# A nanobody on the helical face of an Rrf2 regulator

The surface covered by this nanobody is a largely helical patch on an Rrf2 family transcriptional regulator from Actinomycetota. It combines acidic glutamates, a stretch rich in arginine and histidine, and several nonpolar residues. Every structure, contact and outcome described here comes from computational prediction, and none has been measured.

Target sequence: MDLTLSRRGDYVVRAAIGLAAAWDGNGAYRKIREVAEEMRLPASYTPQLLGILAKAGLAEAKAGRGGGYRLTRHPEEISLLEVIEAAEGDLVSRRCPLRGGPCRWDDVCALHPTWSRASEAIRAILAGTSLLEVARVDRHLDEGGTIPLPPTGHRRTSHRHGRRRSRGLAAS

Starting nanobody: QVQLQESGGGLVQAGGSLRLSCAASGSISNINAMTWYRQAPGKQREWVATMYNTGLTDYASSVEGRFTLSRDNAKNTVYLQMNSLKPEDTAVYYCNLREGATRYWGQGTQVTVSS

The two are predicted to dock like this:
């Protein structure tokens, strides 16, 4: 089991961070090109990514000079779960985990109580993380800061001039 | 069942200082963030500053450099030191505590900055 975002999910989250980083008390609009460049998104795909956020009610567009995209609410009021589900759909299924289909006893199976609790724990953690927090951590890392990593396996070493976020962290 | 109590508001002259407190009590398991908002009469509520459980802080551009967050983890209390106050800082200041998906609000404390 691999808890990773799709490429679309990764890009949508990056687009959302880009909009959050531009938030300055009054919700300034960002040009599509600026978001794509800052967040290293494919330029031709970025309008679709921002459109996904807009369709979910998380962003809004404004045409013309001074226009672009902005978040519809302050990023402290937007959860990471909302952003992920805008791209991925419902993160957690109520379906039986054993076979991906209907559970053996219609709506339940032996794993159902434990699996449901695990699924709700994932949702709760993501719902409790604001987009503002994610953007603040991104800025912190971009400024050369560090954060504790969970125990996942191999650690990487920093390069002598590692001002950018380190790459190649070996997990699993 | 979390309760928030703001304190430290009052009347101060421009250029002065105030220190707001937000004390959290009740059944607290894990604080994700504590946030200050403010609302002036006739205006929408405005984000001011947030302190995360990591210790990272973030400030609105209108207050950065003048306002400073600090905390006392033993008391579940966050402080907002407000220096170089301006008349436009006049508002009711609200504390918000985020625990998971749940947000708790205090009743607010009035800050009035006279010119």
């Amino acid at each position: 089991m691999d808890l990773t975002l799709s490429r679309r999910g990764d890009y949508v989250v990056r687009a959302a961070i880009g909009l959050a980083a531009a938030w300055d008390g009054n919700g300034a609009y960002r040009k599509i090109r600026e978001v794509a460049e800052e967040m290293r998104l494919p330029a031709s795909y970025t309008p679709q990514l921002l459109g996904i956020l807009a369709k979910a009610g998380l962003a809004e567009a404004k045409a013309g000079r001074g226009g672009g995209y902005r978040l519809t609410r302050h990023p402290e009021e937007i959860s990471l779960l909302e952003v992920i589900e805008a791209a991925e759909g419902d993160l957690v299924s109520r379906r039986c985990p054993l076979r991906g289909g209907p559970c053996r006893w219609d709506d339940v199976c032996a794993l159902h109580p434990t699996w449901s609790r695990a699924s709700e724990a994932i949702r709760a953690i993501l719902a409790g993380t604001s987009l503002l927090e994610v953007a603040r951590v991104d800025r912190h890392l971009d400024e050369g800061g560090t954060i504790p990593l969970p125990p996942t396996g191999h650690r990487r070493t920093s390069h002598r001039h590692g001002r950018r976020r380190s790459r190649g962290l070996a997990a699993s | 069942q979390v309760q928030l109590q703001e304190s430290g508001g009052g009347l101060v002259q421009a250029g002065g200082s105030l220190r707001l407190s937000c004390a959290a009590s009740g059944s607290i398991s894990n604080i994700n963030a504590m946030t200050w908002y403010r609302q002036a009469p006739g205006k929408q509520r405005e984000w001011v500053a947030t302190m995360y459980n990591t210790g990272l802080t973030d400030y609105a551009s209108s207050v950065e450099g003048r306002f400073t967050l600090s905390r006392d983890n033993a008391k579940n209390t966050v402080y907002l030191q407000m220096n170089s106050l301006k008349p436009e800082d006049t508002a009711v200041y609200y504390c918000n505590l985020r625990e998971g998906a749940t947000r708790y609000w205090g009743q607010g404390t009035q800050v009035t900055v006279s010119s």

Numbering runs sequentially along each chain rather than by an antibody scheme, and residues belong to the nanobody unless assigned to the target. At the outset, framework residues Tyr37 and Trp47 meet the region around target Glu76, CDR2 lies along the helix bearing target Arg136, and CDR3 reaches target Glu76, Gly128 and Glu133. Each candidate is made from the best design so far and compared with it.

## The charged contacts of CDR2 and CDR3

Asp58Leu/Arg98Gly gives a large predicted loss. In the starting design, Asp58 of CDR2 rests against target Arg136 and forms a salt bridge with target Arg139. Arg98 of CDR3 pairs with target Glu76 and Glu133 and hydrogen-bonds to the backbone of target Gly128. Neither replacement carries a charge, and the candidate has no reliable modelled placement.

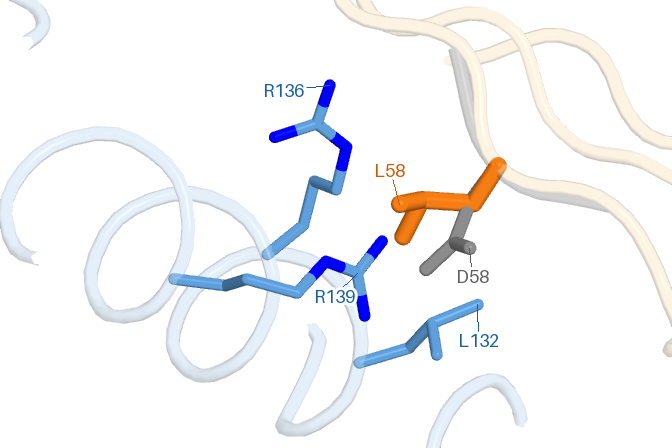
Asp58Leu, overlaid on the earlier pose, with the old side chain gray, the new one orange, and target Leu132, Arg136 and Arg139 blue. Each close-up shows one of several predicted models, with close polar atoms joined by dashes; some don't hold up in repeat predictions, and the text doesn't count them.

Gly100Pro scores far below the starting design. Gly100, in CDR3, only grazes target Ala124, Ala127 and Gly128, yet with proline no convincing complex emerges. So little contact is at stake that the cause may be proline's restriction of the loop backbone.

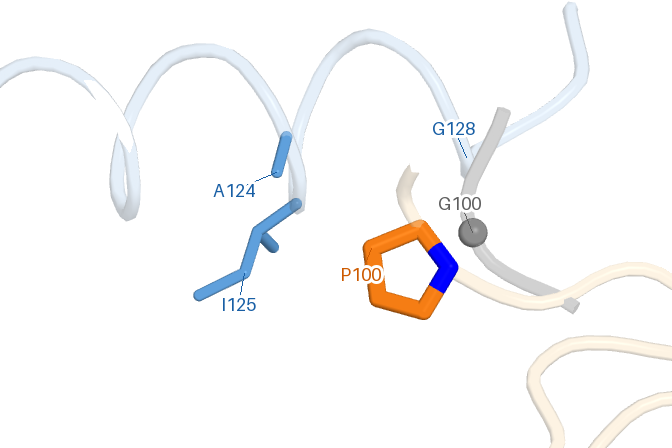
Gly100Pro beside target Ala124, Ile125 and Gly128.

Leu56Tyr/Arg98Tyr is predicted to diminish binding sharply. Leu56, in CDR2, lies against target Arg136, Val137 and His140. Tyrosine adds bulk there, while at position 98 it cannot reproduce arginine's salt bridges. The resulting pose is uncertain, and the two effects cannot be separated.

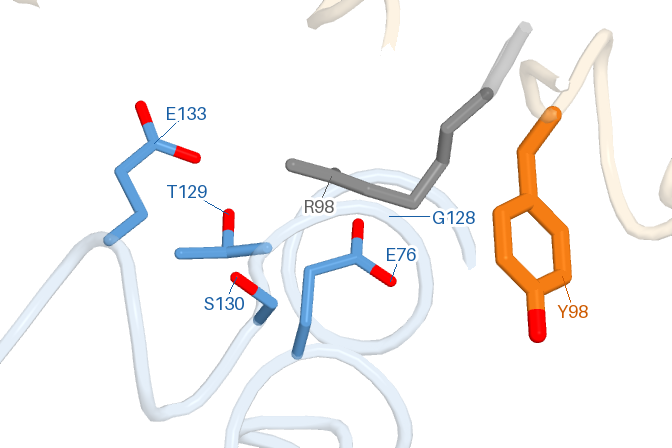
Arg98Tyr, overlaid on the earlier pose, near target Glu76, Gly128 and Glu133.

Arg98Ser alone brings a large predicted loss, with no dependable pose. Serine can form hydrogen bonds, but it is short and neutral. This suggests that position 98 needs the reach or positive charge with which arginine engages the target's glutamates.

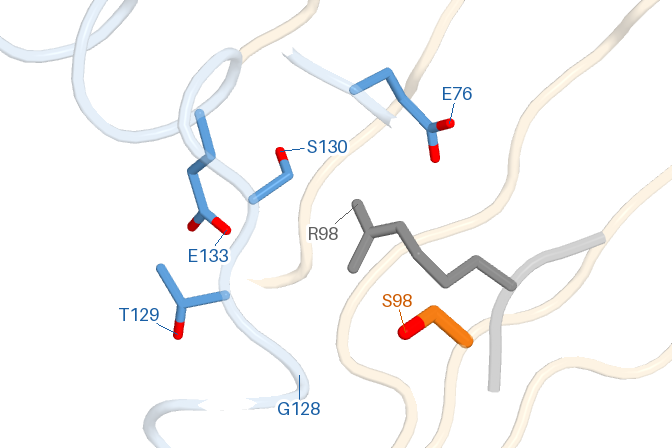
Arg98Ser with target Glu76, Gly128 and Glu133.

Asp58Asn/Arg98Pro also scores far below the start. Asparagine keeps roughly the shape of Asp58 without the charge that complements target Arg139, and proline removes the salt bridges of Arg98. The nanobody cannot be placed with confidence, and the cost of the subtler mutation remains unknown.

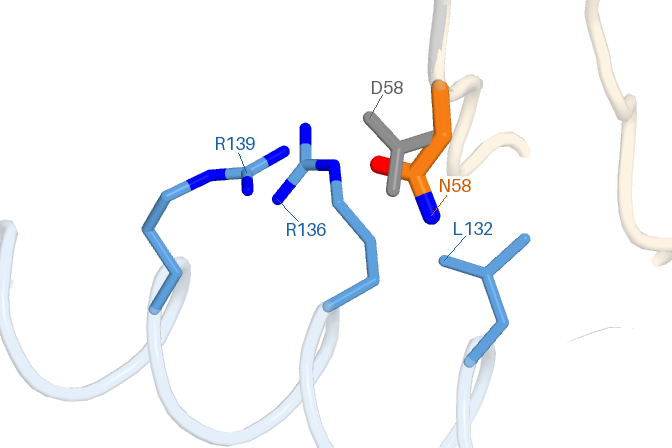
Asp58Asn, overlaid on the earlier pose, near target Leu132, Arg136 and Arg139.

For Thr50Lys/Arg103Phe, the predicted loss is large. Thr50 of CDR2 just brushes target Glu76 and Leu132, whereas Arg103 of CDR3 holds target Glu76 through a salt bridge and a hydrogen bond to its backbone. Phenylalanine's side chain can do neither, and lysine may crowd the interface, though there is no trustworthy pose to confirm this.

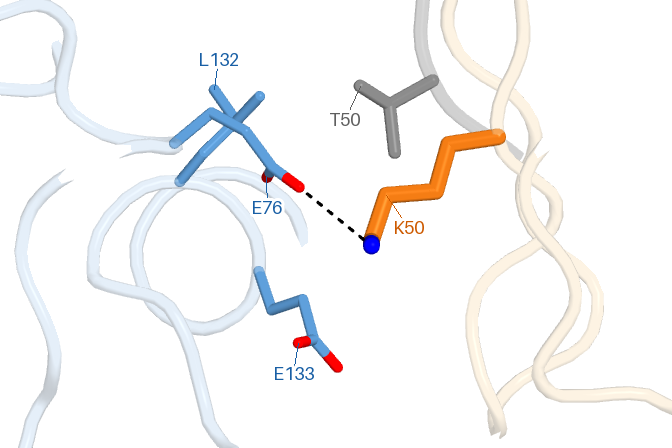
Thr50Lys beside target Glu76, Leu132 and Glu133.

## Around target Gly128 and the neighbouring salt bridges

Asn30Asp/Asn32Tyr, in CDR1, scores below the starting design. Position 30 makes no lasting contact in either form. Asn32 skims target Gly128, while Tyr32 settles against target Ile125 and Gly128. The nanobody shifts, and Thr35 gains a hydrogen bond to target Glu76. These added contacts do not explain the loss, although the shifted pose may fit less well overall.

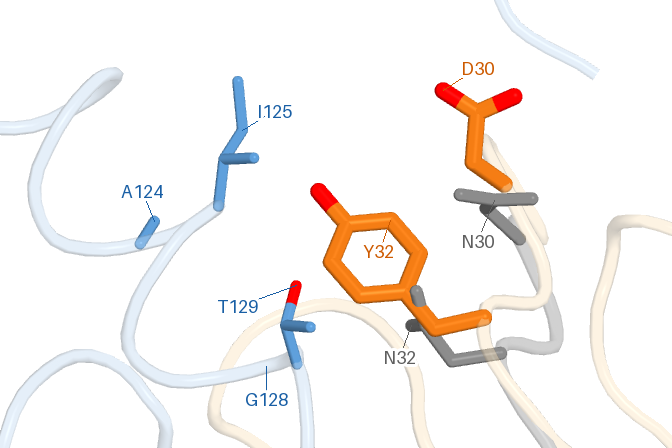
Asn30Asp/Asn32Tyr with target Ala124, Ile125, Gly128 and Thr129.

Arg98Ser/Ala101Ile is predicted to diminish binding greatly. Ala101 lightly touches target Ala127 and Gly128, and isoleucine offers more nonpolar surface, but no reliable complex results. It evidently fails to compensate for the serine, which is already costly by itself.

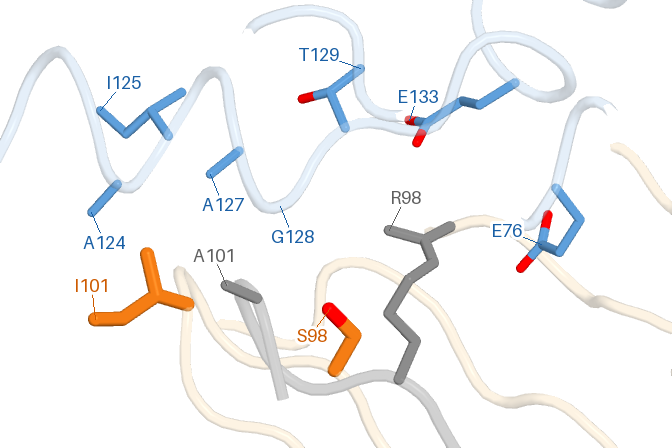
Arg98Ser/Ala101Ile near target Glu76, Ala127, Gly128 and Glu133.

Asp58Glu/Arg98Gly produces another large predicted loss. Glutamate preserves the negative charge facing target Arg139, while glycine deletes the side chain spanning target Glu76 and Glu133. The pose is unresolved, but the earlier results make the missing arginine the likelier cause.

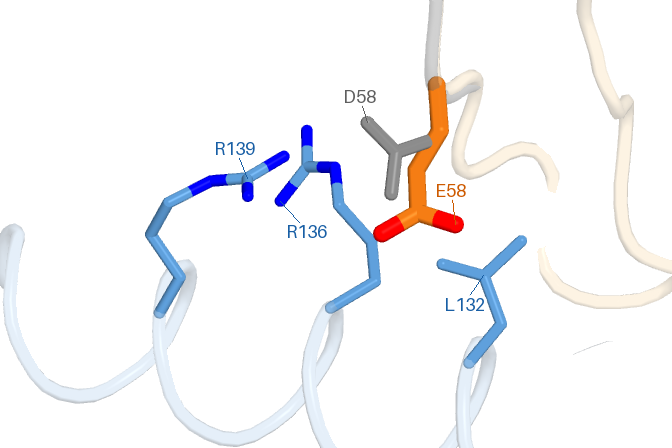
Asp58Glu, overlaid on the earlier pose, with target Leu132, Arg136 and Arg139.

On its own, Arg98Pro scores far below the start and leaves the placement in doubt. Proline offers no charge to the target's glutamates and also constrains the backbone. Since serine fares similarly, the absence of arginine is a simpler explanation than stiffness.

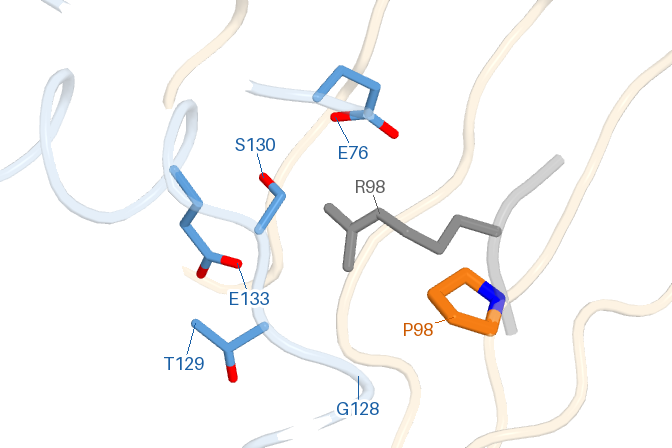
Arg98Pro beside target Glu76, Gly128 and Glu133.

A large predicted loss follows Asp58Thr/Gly100Ile. Threonine gives up the salt bridge to target Arg139, and isoleucine puts a branch next to the backbone where glycine approaches target Ala124 and Gly128. Either could explain why no credible pose appears even with Arg98 intact.

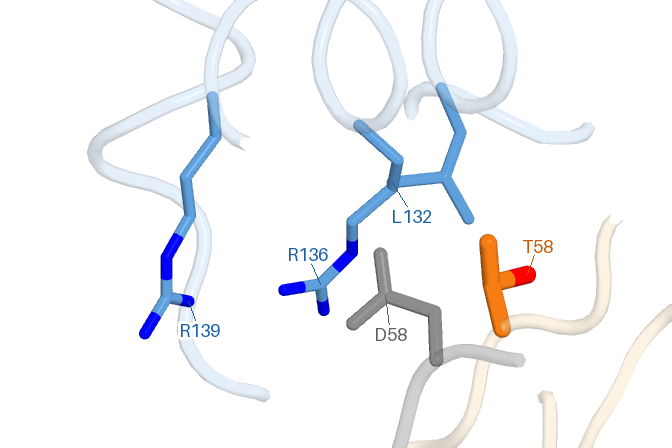
Asp58Thr with target Leu132, Arg136 and Arg139.

Thr57Asp/Gly100Tyr yields a predicted gain and becomes the best design so far. Position 57 hydrogen-bonds to target Arg136 through its own backbone, and the bond survives the mutation. Tyr100 replaces glycine's glancing contact with packing against target Ala124 and Ile125, and Asn32 now rests on target Gly128. An aromatic ring plausibly suits this nonpolar patch, while aspartate may complement the nearby basic helix, so neither mutation can take sole credit.

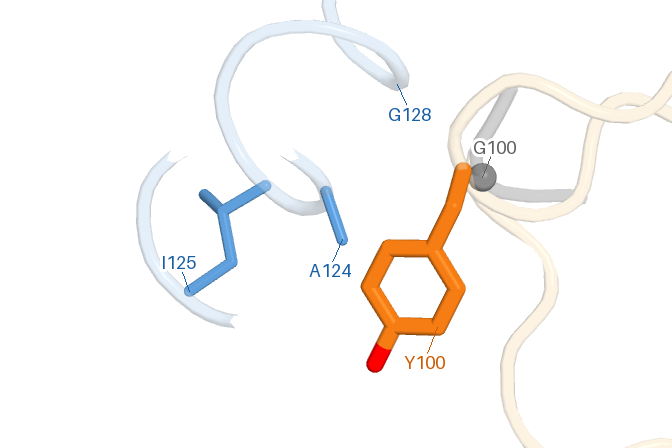
Gly100Tyr beside target Ala124, Ile125 and Gly128.

## The helices bearing target Arg136 and Ala124

Leu56Glu/Arg98Tyr scores far below this new best design, with no secure pose. Glutamate might pair with target Arg136, but it sacrifices the hydrophobic surface that leucine presents to target Val137 and His140. Its effect is obscured by the simultaneous removal of Arg98 and its salt bridges.

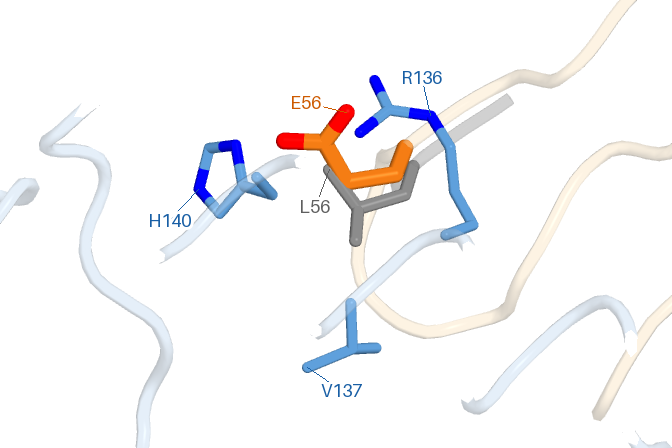
Leu56Glu, overlaid on the earlier pose, near target Arg136, Val137 and His140.

Asp58Glu/Tyr100Glu is predicted to diminish binding. Glu58 keeps the contacts of aspartate, adds a salt bridge to target Arg136 and reaches target Leu132. However, Glu100 touches target Ala124 without covering target Ile125, and Arg103 loses its salt bridge to target Glu76. Those losses, together with a charge placed on a nonpolar patch, may outweigh any benefit at position 58.

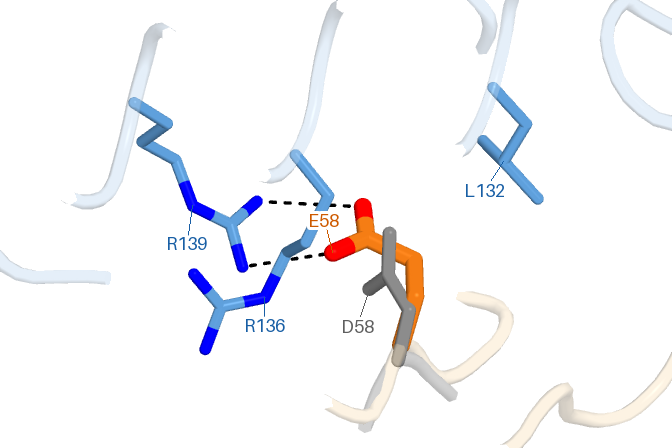
Asp58Glu with target Leu132, Arg136 and Arg139.

With Tyr52Arg/Asp58Ala comes a large predicted loss. In the best design so far, Tyr52 of CDR2 lies over target Leu132 and Glu133 and hydrogen-bonds to the latter's backbone. Arginine replaces that ring, and alanine removes the partner of target Arg139. Both make CDR2 more positive beside the target's arginines, which may be why no clear pose emerges.

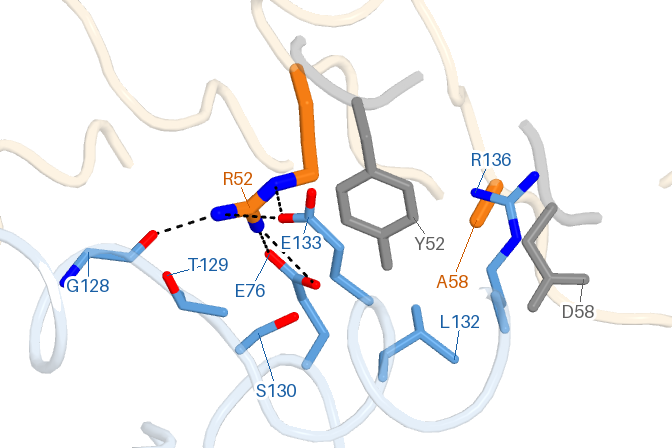
Tyr52Arg/Asp58Ala near target Glu76, Leu132, Glu133 and Arg136.

Thr54Asn/Leu56Trp is predicted to boost binding, and both mutations are carried forward. Thr54 grazes target Glu133, whereas Asn54 has no persistent contact. Trp56 covers target Arg136, Val137 and His140 as leucine does, but its broad ring may fit them better, though its contribution is not isolated.

Contacts also change elsewhere. Thr35 meets target Glu76, and Tyr52 loses its hydrogen bond to the backbone of target Glu133. Arg98 exchanges its bond to the backbone of target Gly128 for bonds to those of target Glu76 and Ala127. It also gives up its salt bridge with target Glu133, which therefore appears dispensable.

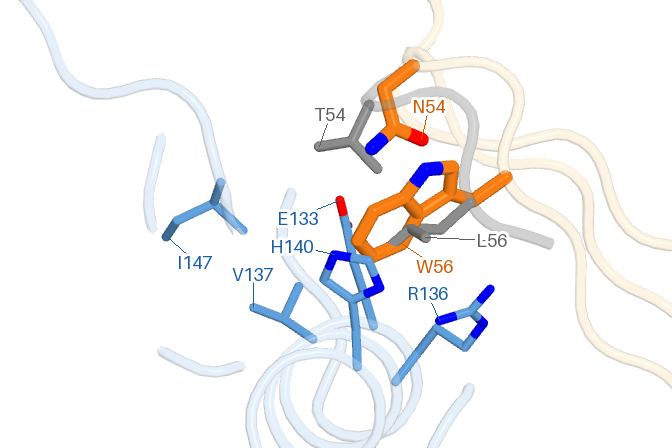
Thr54Asn/Leu56Trp with target Glu133, Arg136, Val137, His140 and Ile147.

Tyr100Met scores below the best design so far. By this stage Tyr100 rests on target Ala124 alone, while methionine reaches target Ile125 too. Tyr37 gains contact with target Glu77, but the backbone of Asp57 loses its hydrogen bond to target Arg136. This single mutation supports tyrosine at position 100, perhaps because a rigid ring seats the nanobody better than a flexible chain.

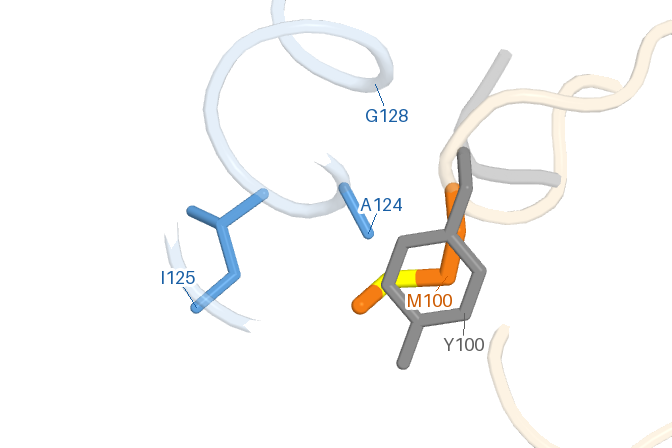
Tyr100Met beside target Ala124, Ile125 and Gly128.

Tyr52Phe brings a predicted gain and is kept. The ring lies against target Leu132, Glu133 and Arg136 both before and after, while Thr50 now meets target Leu132 and Arg103 meets target Glu77. Tyr52 no longer has a hydrogen bond to the target, so removing its hydroxyl may allow a closer fit or avoid burying an unpaired polar group.

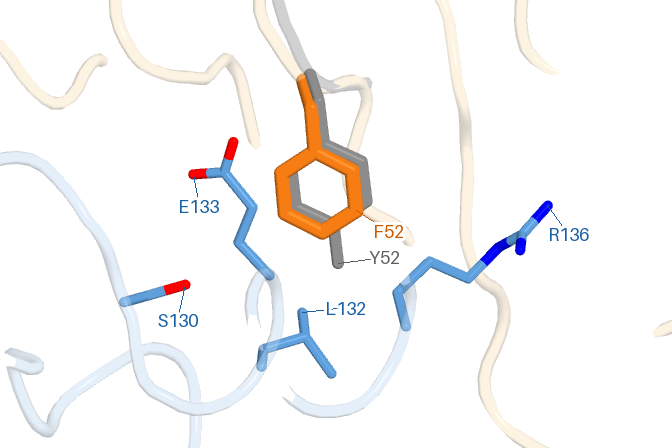
Tyr52Phe with target Ser130, Leu132, Glu133 and Arg136.

## The interface as a whole

The best design overall carries Tyr52Phe/Thr54Asn/Leu56Trp/Thr57Asp/Gly100Tyr. It scores far above the start, and its interface is predicted with confidence.

Final nanobody: QVQLQESGGGLVQAGGSLRLSCAASGSISNINAMTWYRQAPGKQREWVATMFNNGWDDYASSVEGRFTLSRDNAKNTVYLQMNSLKPEDTAVYYCNLREYATRYWGQGTQVTVSS

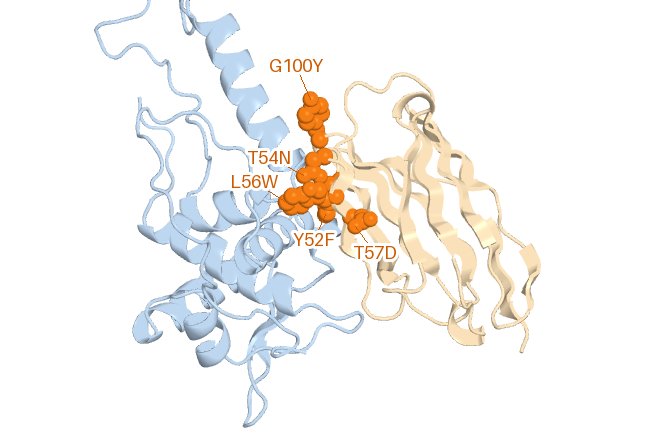
The final complex, with the target pale blue, the nanobody pale orange and the side chains that differ from the start as orange spheres.

The predictions favor a binder that surrounds target Glu76 with Arg98, Arg103 and a hydrogen bond from Tyr37, while Trp47 covers target His74 and Leu132. The evidence is strongest for arginine at position 98, since every candidate lacking it suffers a large predicted loss. Arg103 is changed only alongside another mutation.

Along the helix bearing target Arg136, the favored arrangement has phenylalanine at position 52, a broad hydrophobic side chain such as tryptophan at 56, a backbone hydrogen bond from 57, and an acid at 58 facing target Arg139. Of these, only the phenylalanine is tested alone. At position 100, tyrosine is the preferred partner for target Ala124.

The predictions argue against replacing Arg98 or putting proline or methionine at position 100. Less directly, they disfavor removing the charges at 58 and 103, making CDR2 more positive, placing an acid at 100, or adding CDR1 bulk that may shift the pose.